Designing a minibinder for an algal 10 kDa chaperonin

Our target is the 10 kDa chaperonin from Chlorellaceae, a family of green algae. The site is a patch of largely hydrophobic strands, bordered by loops and a short helix that carry charged residues.

Here is the target sequence used: MFTMAPLGDRLLIKPRAKDQKTRGGVLLPESAQRPGMEALVGTVVAVGEEAGLDVEAGDTVLFNKYGSSDVDVPDGQVSFVQARSILAKLS

And here is the starting binder, 88 residues long: SKAREFLDKLEALADDIDNISLEEFARRQQEISDLAEELMKKYSGLAFHVAKAFRHNLRNNKKMFKKDREAVRDYLRNVYGFMKQELQ

Modelled complex:
């Protein structure tokens, strides 16, 4: 038996609420949203050991939410996001 | 334009990823990085930050190319999709 919860190459991200893809000090035009691309800003909660990114908990990132796995928690929603969906570190 | 060239090369690299060697991948990724550097001189805001992130990911992308080309293809397509909108 094993108990293992590695994020692997994934990150856990708290997306900003009410973000028209323009909140968080970085603005995205509403017209930047297309099928397969949902660029959002969020705060990194945790980083998988195999993510390979220079990103750590507390960082603000721009990421593609398309294809992420959402988890409902008591205080809102967090997203499991693959490292390949991280577009930029915004600090 | 440098923007069109950047986008075209990104798209082509993603499309070709299963059919090229590591050496060819590294060469083409470097060409795109050089274009990204030019874009950083011309653009600000999110386009600047994404171009900068691409340039900082070159080593990781090479490592990932050896392990999981599909992850690299997806990353390149994510960058392409976002930048196609930002550089227009």
């Amino acid at each position: 038996m094993f108990t293992m919860a590695p994020l692997g190459d994934r990150l856990l991200i708290k997306p900003r609420a009410k973000d028209q893809k323009t909140r968080g000090g970085v603005l995205l035009p509403e017209s930047a949203q297309r099928p397969g691309m949902e660029a959002l800003v969020g705060t990194v909660v945790a980083v998988g050991e195999e993510a390979g990114l220079d990103v750590e908990a507390g960082d603000t990132v721009l990421f593609n939410k398309y294809g992420s796995s959402d988890v409902d928690v008591p205080d809102g929603q967090v997203s499991f996001v693959q490292a390949r969906s991280i577009l930029a570190k915004l600090s | 334009s440098k923007a069109r060239e950047f986008l075209d090369k990104l798209e082509a690299l993603a499309d070709d990823i299963d059919n090229i060697s590591l050496e060819e991948f590294a060469r083409r990724q470097q060409e795109i990085s050089d274009l990204a550097e030019e874009l950083m001189k011309k653009y600000s805001g999110l386009a600047f930050h994404v171009a900068k992130a691409f340039r900082h990911n070159l080593r990781n992308n090479k490592k990932m190319f050896k392990k999981d080309r599909e992850a690299v293809r997806d990353y390149l397509r994510n960058v392409y999709g976002f930048m196609k909108q930002e550089l227009q």

Every structure and binding outcome here is a computer prediction, with nothing measured in the laboratory.

The binder meets the site with its third and fourth helices. Each variant is built from the best design so far, which we call the reference, and compared with it. Mutations are always in the binder, and the residues they touch are the target's.

We begin with Phe82→Tyr, on helix 4, where the phenylalanine nestles among the target's Met37, Ala39, Leu62 and Leu87. Predicted affinity falls sharply. The variant cannot be placed reliably on the target, but a plausible cost is burying a hydroxyl among nonpolar side chains.

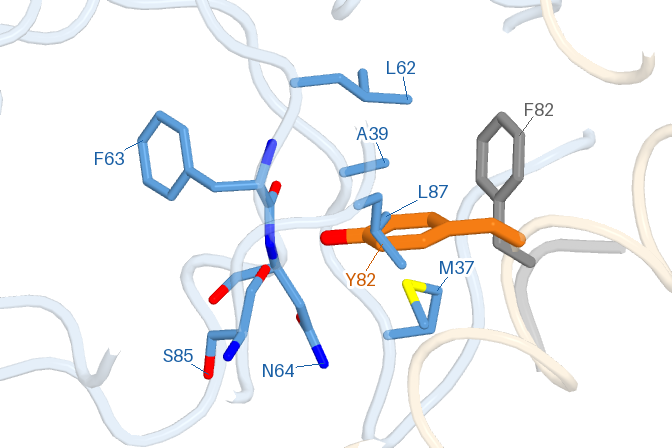
Phe82→Tyr is laid onto the reference pose near Met37, Ala39, Leu62 and Leu87, with the old side chain gray, the new one orange and target residues blue. Each close-up shows one of several predicted models, with close polar atoms joined by dashes; the discussion ignores those that don't recur across predictions.

Phe82→Met offers the same pocket a flexible, nonpolar chain. This variant is expected to be a much weaker binder, and its pose is uncertain. Hydrophobicity alone seems unable to replace a flat, rigid ring.

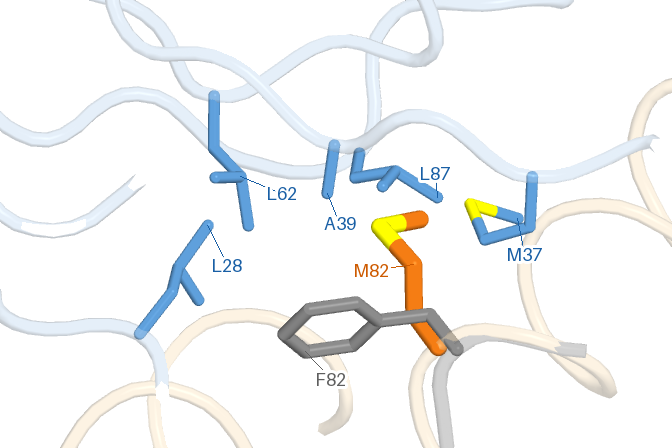
Phe82→Met is overlaid on the reference pose beside target Met37, Ala39, Leu62 and Leu87.

Next comes Leu46→Ile + Ala53→Gly + Asn57→Leu + Ala71→Ile. On helix 3, Leu46 rests against target Val26 and Leu90, Ala53 grazes Leu87 and Ala88, and Asn57 brushes Leu53; on helix 4, Ala71 meets Arg84. The predicted loss is large, with no dependable pose. Glycine and beta-branched isoleucine may unsettle the helices, though we cannot assign blame.

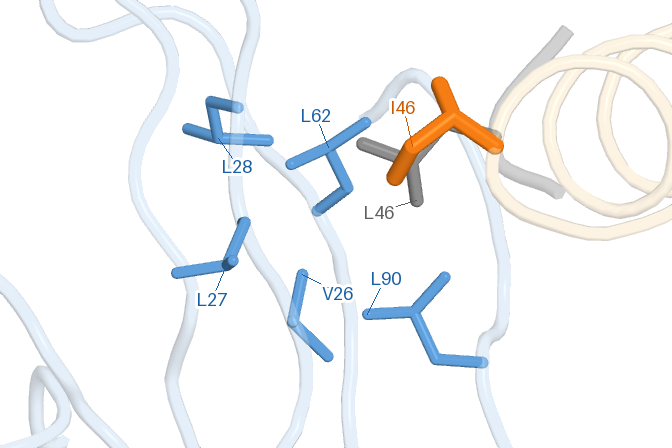
Leu46→Ile appears with target Val26, Leu62 and Leu90.

Now take Val50→Phe + Ala71→Phe + Val79→Phe + Gln85→Glu. Val50 sits against target Leu87, which Val79 just reaches, while Ala71 contacts Arg84 and Gln85 contacts Arg34. The variant comes out far behind in the prediction. Its placement is unresolved, and the added rings may simply be too bulky.

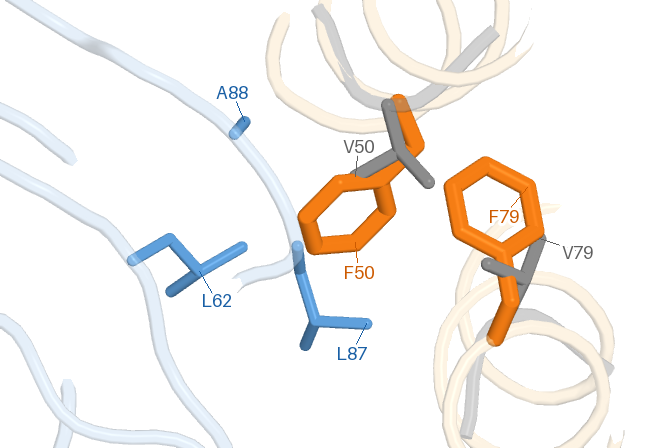
Val50→Phe + Val79→Phe is laid onto the reference pose by target Leu62, Leu87 and Ala88.

Gly81→Asp changes a helix 4 residue that only skims target Met37. Predicted affinity rises. The aspartate makes just faint contact with Arg34 and Met37, so packing explains little; a steadier helix, or attraction to the positive arginine, could be responsible. This becomes the reference.

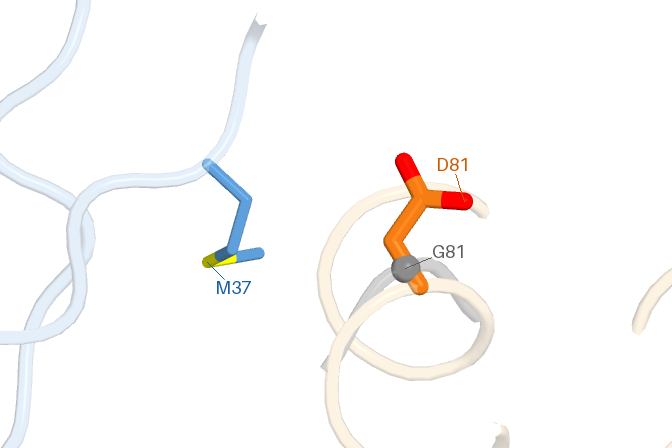
Gly81→Asp is shown beside target Met37.

One turn along, Gln85→Trp replaces a side chain now in light contact with target Arg34. Predicted affinity hardly moves, and the reference stays. The tryptophan lies against Ser31, and a backbone hydrogen bond links binder Asp81 to target Arg34, apparently without net benefit.

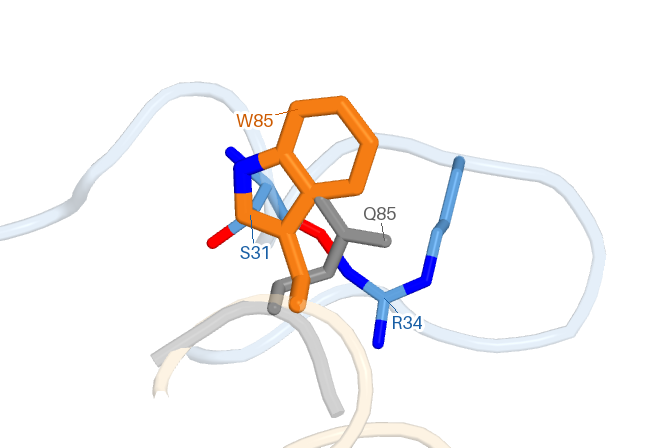
Gln85→Trp appears with target Ser31 and Arg34.

Consider Val50→Tyr + Ala71→Ser + Phe82→Met + Glu86→Gly. Val50 contacts target Leu87, Ala71 grazes Arg84, Phe82 sits among Ala39, Leu62 and Leu87, and Glu86 has no regular partner. We get a large predicted loss and no trustworthy pose. The methionine, already costly alone, may be explanation enough.

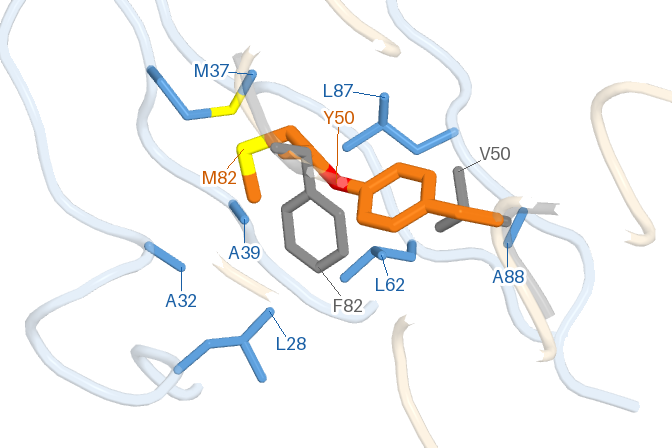
Phe82→Met + Val50→Tyr is overlaid on the reference pose near target Ala39, Leu62 and Leu87.

Phe82→Ile exchanges the ring in that same pocket for a branched chain. It is expected to reduce affinity greatly. No convincing pose emerges, and isoleucine probably lacks the ring's reach and shape.

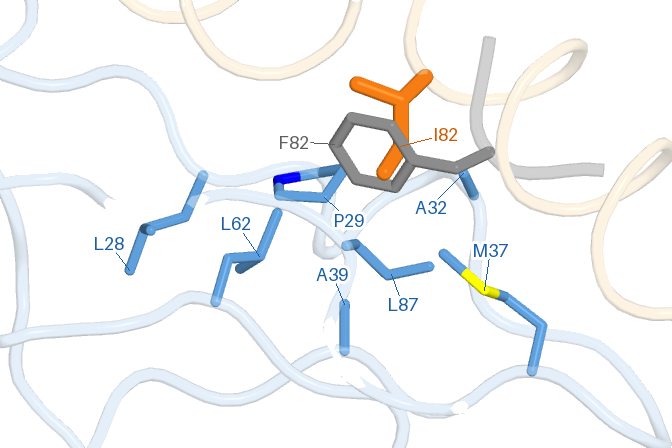
Phe82→Ile is shown among target Met37, Ala39, Leu62 and Leu87.

In Ala53→Ser + Ala71→Gly + Asp74→Gln + Gln85→His, we change Ala53, which rests on target Ala88, and Asp74, which forms a salt bridge with Arg84. Ala71 and Gln85 lightly touch Arg84 and Arg34, respectively. The prediction is about level, so none is kept. Ser53 hydrogen-bonds to the backbone of target Lys89, and His85 meets Ser31 and hydrogen-bonds to Arg34. Those gains may be offset by the lost salt bridge and by binder Asp68 approaching the like-charged target Asp9.

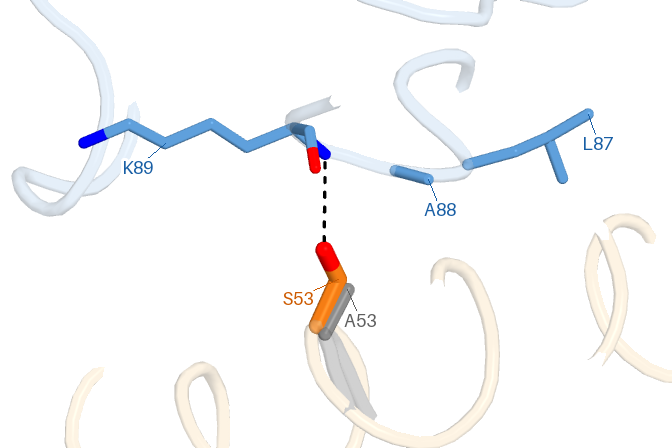
Ala53→Ser appears beside target Leu87, Ala88 and Lys89.

On helix 3 we have Asn57→Arg + Asn60→Ser, where Asn57 brushes target Leu53 and Asn60 lies against Gly52. This variant comes out ahead in the prediction and becomes the reference. Arg57 stretches along Leu53 and hydrogen-bonds to the backbone of Ala83 and Ile86, while Ser60 bonds to the backbone of Gly52. Binder Gln85 also picks up target Ala32. Arginine's long reach and hydrogen-bond donors plausibly suit backbone carbonyls, although either mutation could contribute.

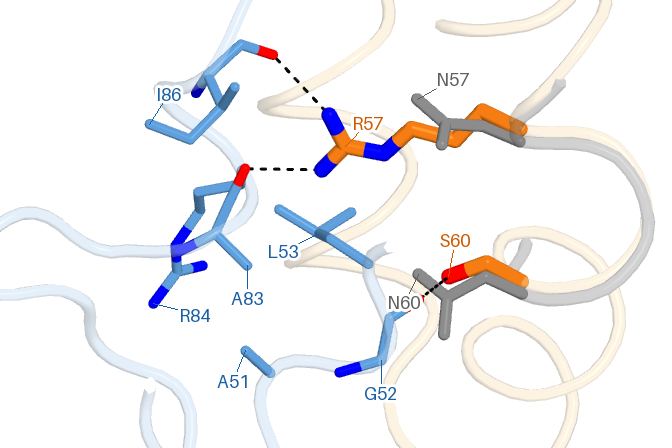
Asn57→Arg + Asn60→Ser is shown with target Gly52, Leu53, Ala83 and Ile86.

Arg57→Met + Glu86→Phe replaces that backbone-bonded arginine, along with a glutamate that just reaches target Pro29. Predicted affinity falls steeply. Met57 keeps the Leu53 contact without the hydrogen bonds, and Phe86 finds no lasting partner. The missing bonds are the likelier cause, though this pair cannot prove it.

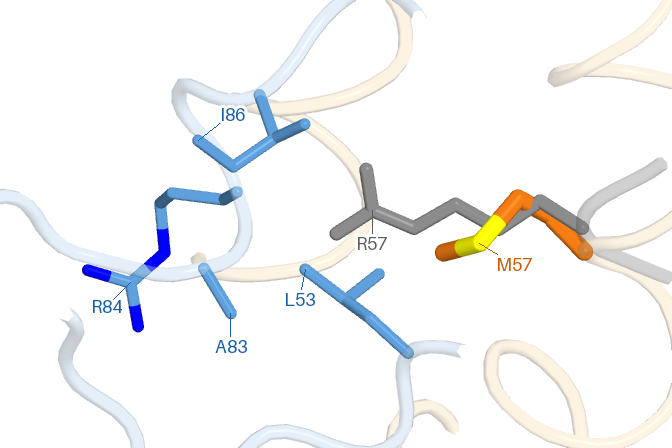
Arg57→Met appears with target Leu53, Ala83 and Ile86.

With His49→Ile + Phe82→Thr, we alter a helix 3 histidine lying on target Leu90 and the ring against Ala39, Leu62 and Leu87. The result is expected to be a far weaker binder, and cannot be positioned with confidence. Small, polar threonine probably suits the pocket poorly, while the histidine's share remains unknown.

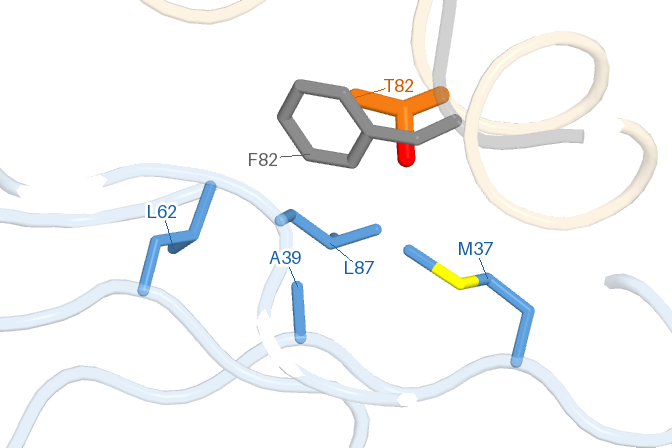
Phe82→Thr is shown by target Met37, Ala39, Leu62 and Leu87.

Phe82→Val changes that pocket residue alone, and the predicted loss is large. Valine contacts only Met37, and binder Val50 and Gln85 lose target Leu87 and Ala32, respectively. Binder Asn78 gains packing against Asn64 and Leu87, but this seemingly cannot compensate for an underfilled pocket.

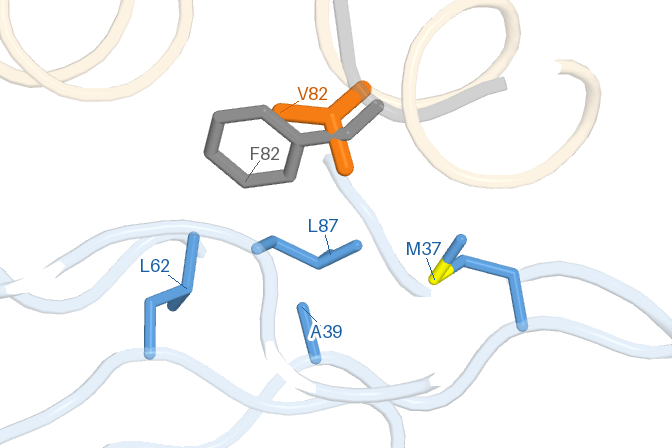
Phe82→Val appears among target Met37, Ala39, Leu62 and Leu87.

Asp81→Glu + Phe82→Leu changes the same ring and its neighbor, which by now forms a salt bridge with target Arg34. The variant lands far behind in the prediction. Glu81 merely skims Arg34 and Met37, and Leu82 scarcely reaches Met37, Leu62 and Leu87. Both swaps look conservative, yet each loosens contacts and either could matter.

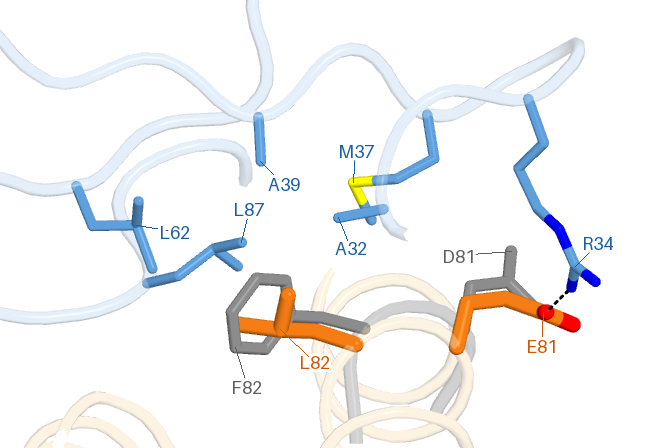
Asp81→Glu + Phe82→Leu is shown with target Arg34, Met37, Leu62 and Leu87.

Back on helix 3, Leu46→Phe + His49→Trp changes residues that share target Leu90, with Leu46 also touching Val26. Predicted affinity falls a long way. Without a reliable pose, we can only suspect that the larger rings crowd this surface.

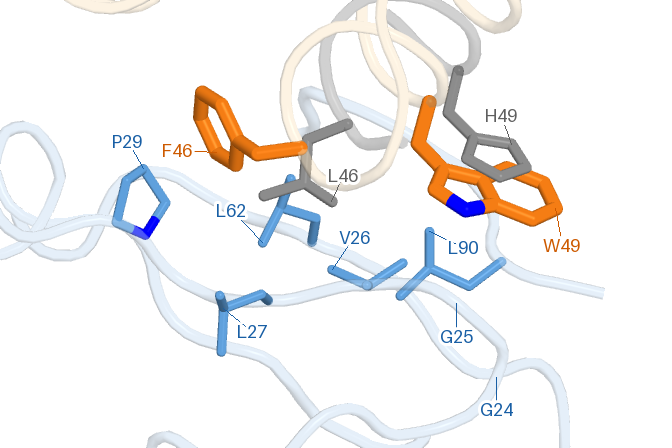
Leu46→Phe + His49→Trp appears near target Val26, Leu62 and Leu90.

Then we have Asp18→Asn + Leu46→Glu + Met64→Arg + Glu70→Ser. Leu46 lies against target Val26 and Leu90, and Glu70 grazes Arg84; Asp18, in a loop, and Met64, on helix 3, make no consistent contact. There is a predicted gain, and all four mutations enter the reference. Glu46 rests on target Leu62, and Arg64 hydrogen-bonds to the backbone of Glu50. Asn18 remains unengaged and Ser70 still grazes Arg84. Elsewhere, binder Asp81 gains Met37, Gln85 loses Ala32, and Arg77 settles against Arg34 despite their like charges. The new backbone bond is an appealing explanation, but no variant isolates it.

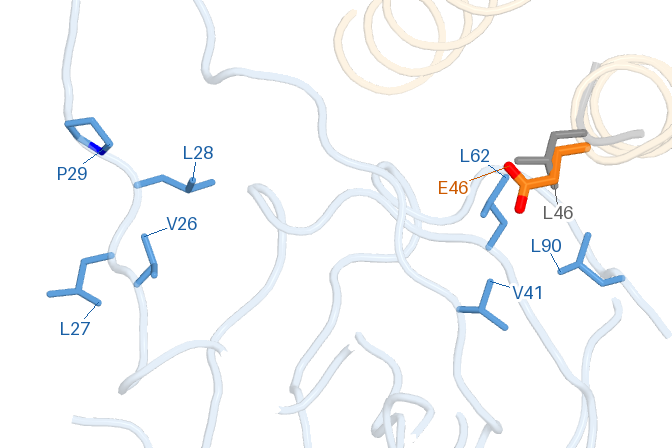
Leu46→Glu is shown with target Val26, Leu62 and Leu90.

Ala53→Leu + Arg57→Lys + Ala71→Pro + Gln85→Ser changes the alanine on target Ala88 and the arginine bonded to Ala83 and Ile86. Ala71 and Gln85 only brush Arg84 and Met37, respectively. Together, these are expected to reduce affinity. Leu53 of the binder spreads across target Ile86, Leu87 and Ala88, but Lys57 keeps only its packing against target Leu53. Ser85 loses touch, and binder Arg77 no longer rests on Arg34. The lost hydrogen bonds, and perhaps proline within a helix, may outweigh the extra packing.

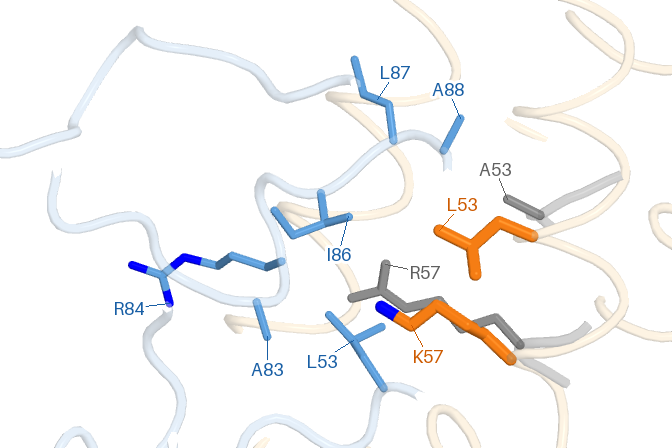
Arg57→Lys + Ala53→Leu appears with target Leu53, Ala83, Ile86 and Ala88.

Tyr80→Lys replaces a helix 4 residue in glancing contact with target Arg34. Predicted affinity is essentially unchanged, and the tyrosine stays. Lys80 has no steady partner, and Arg34 loses both its salt bridge to binder Asp81 and its contact with binder Arg77. Losing an attraction and a repulsion together may roughly cancel.

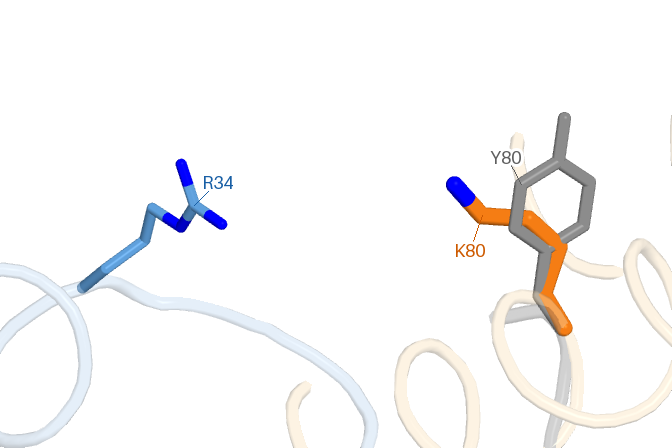
Tyr80→Lys is shown beside target Arg34.

Arg57→Phe replaces the side chain that lies along target Leu53 and bonds to the backbone of Ala83 and Ile86. This variant comes out far behind in the prediction. The ring contacts Leu53 and Val55 but cannot donate those hydrogen bonds, and binder Arg64 loses its bond to Glu50. As with methionine and lysine, packing alone appears insufficient here.

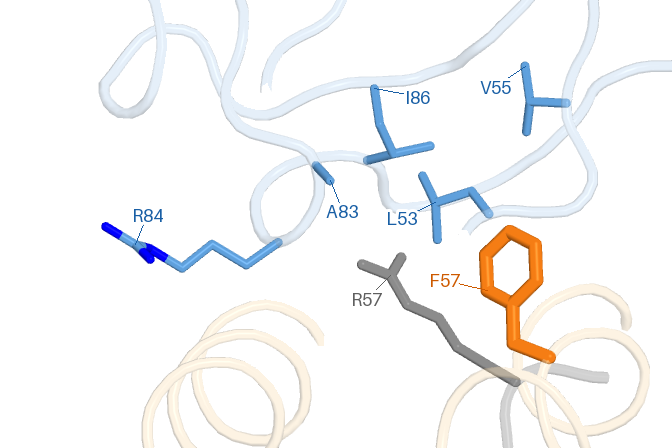
Arg57→Phe appears with target Leu53, Val55, Ala83 and Ile86.

The best design therefore carries Asp18→Asn + Leu46→Glu + Asn57→Arg + Asn60→Ser + Met64→Arg + Glu70→Ser + Gly81→Asp. It is expected to be a much stronger binder than the start, and its interface is modelled with confidence.

Here is its sequence: SKAREFLDKLEALADDINNISLEEFARRQQEISDLAEELMKKYSGEAFHVAKAFRHRLRSNKKRFKKDRSAVRDYLRNVYDFMKQELQ

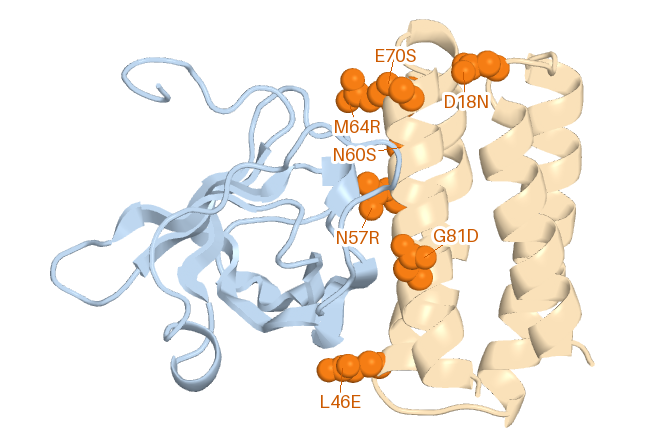
The whole final complex has the target in pale blue and the binder in pale orange, with side chains that differ from the start as orange spheres.

So what does this target want? The predictions favor phenylalanine at binder position 82, against target Met37, Ala39, Leu62 and Leu87, and arginine at 57, reaching the backbone of Ala83 and Ile86. They also favor aspartate at 81, near target Arg34. Ser60, Glu46 and Arg64 belong to favored combinations, though their separate contributions are unknown.

Around these, binder His49, Val50 and Ala53 cover target Leu90, Leu87 and Ala88. Binder Asp74 and Tyr75 hold target Arg84, while Asn78 hydrogen-bonds to its backbone and to Asn64.

The predictions disfavor every replacement tried for the binder's Phe82, even tyrosine, and side chains at 57 that pack without bonding to the backbone. More tentatively, because these changes came only in combinations, they argue against large aromatic residues at 46, 49 and 50.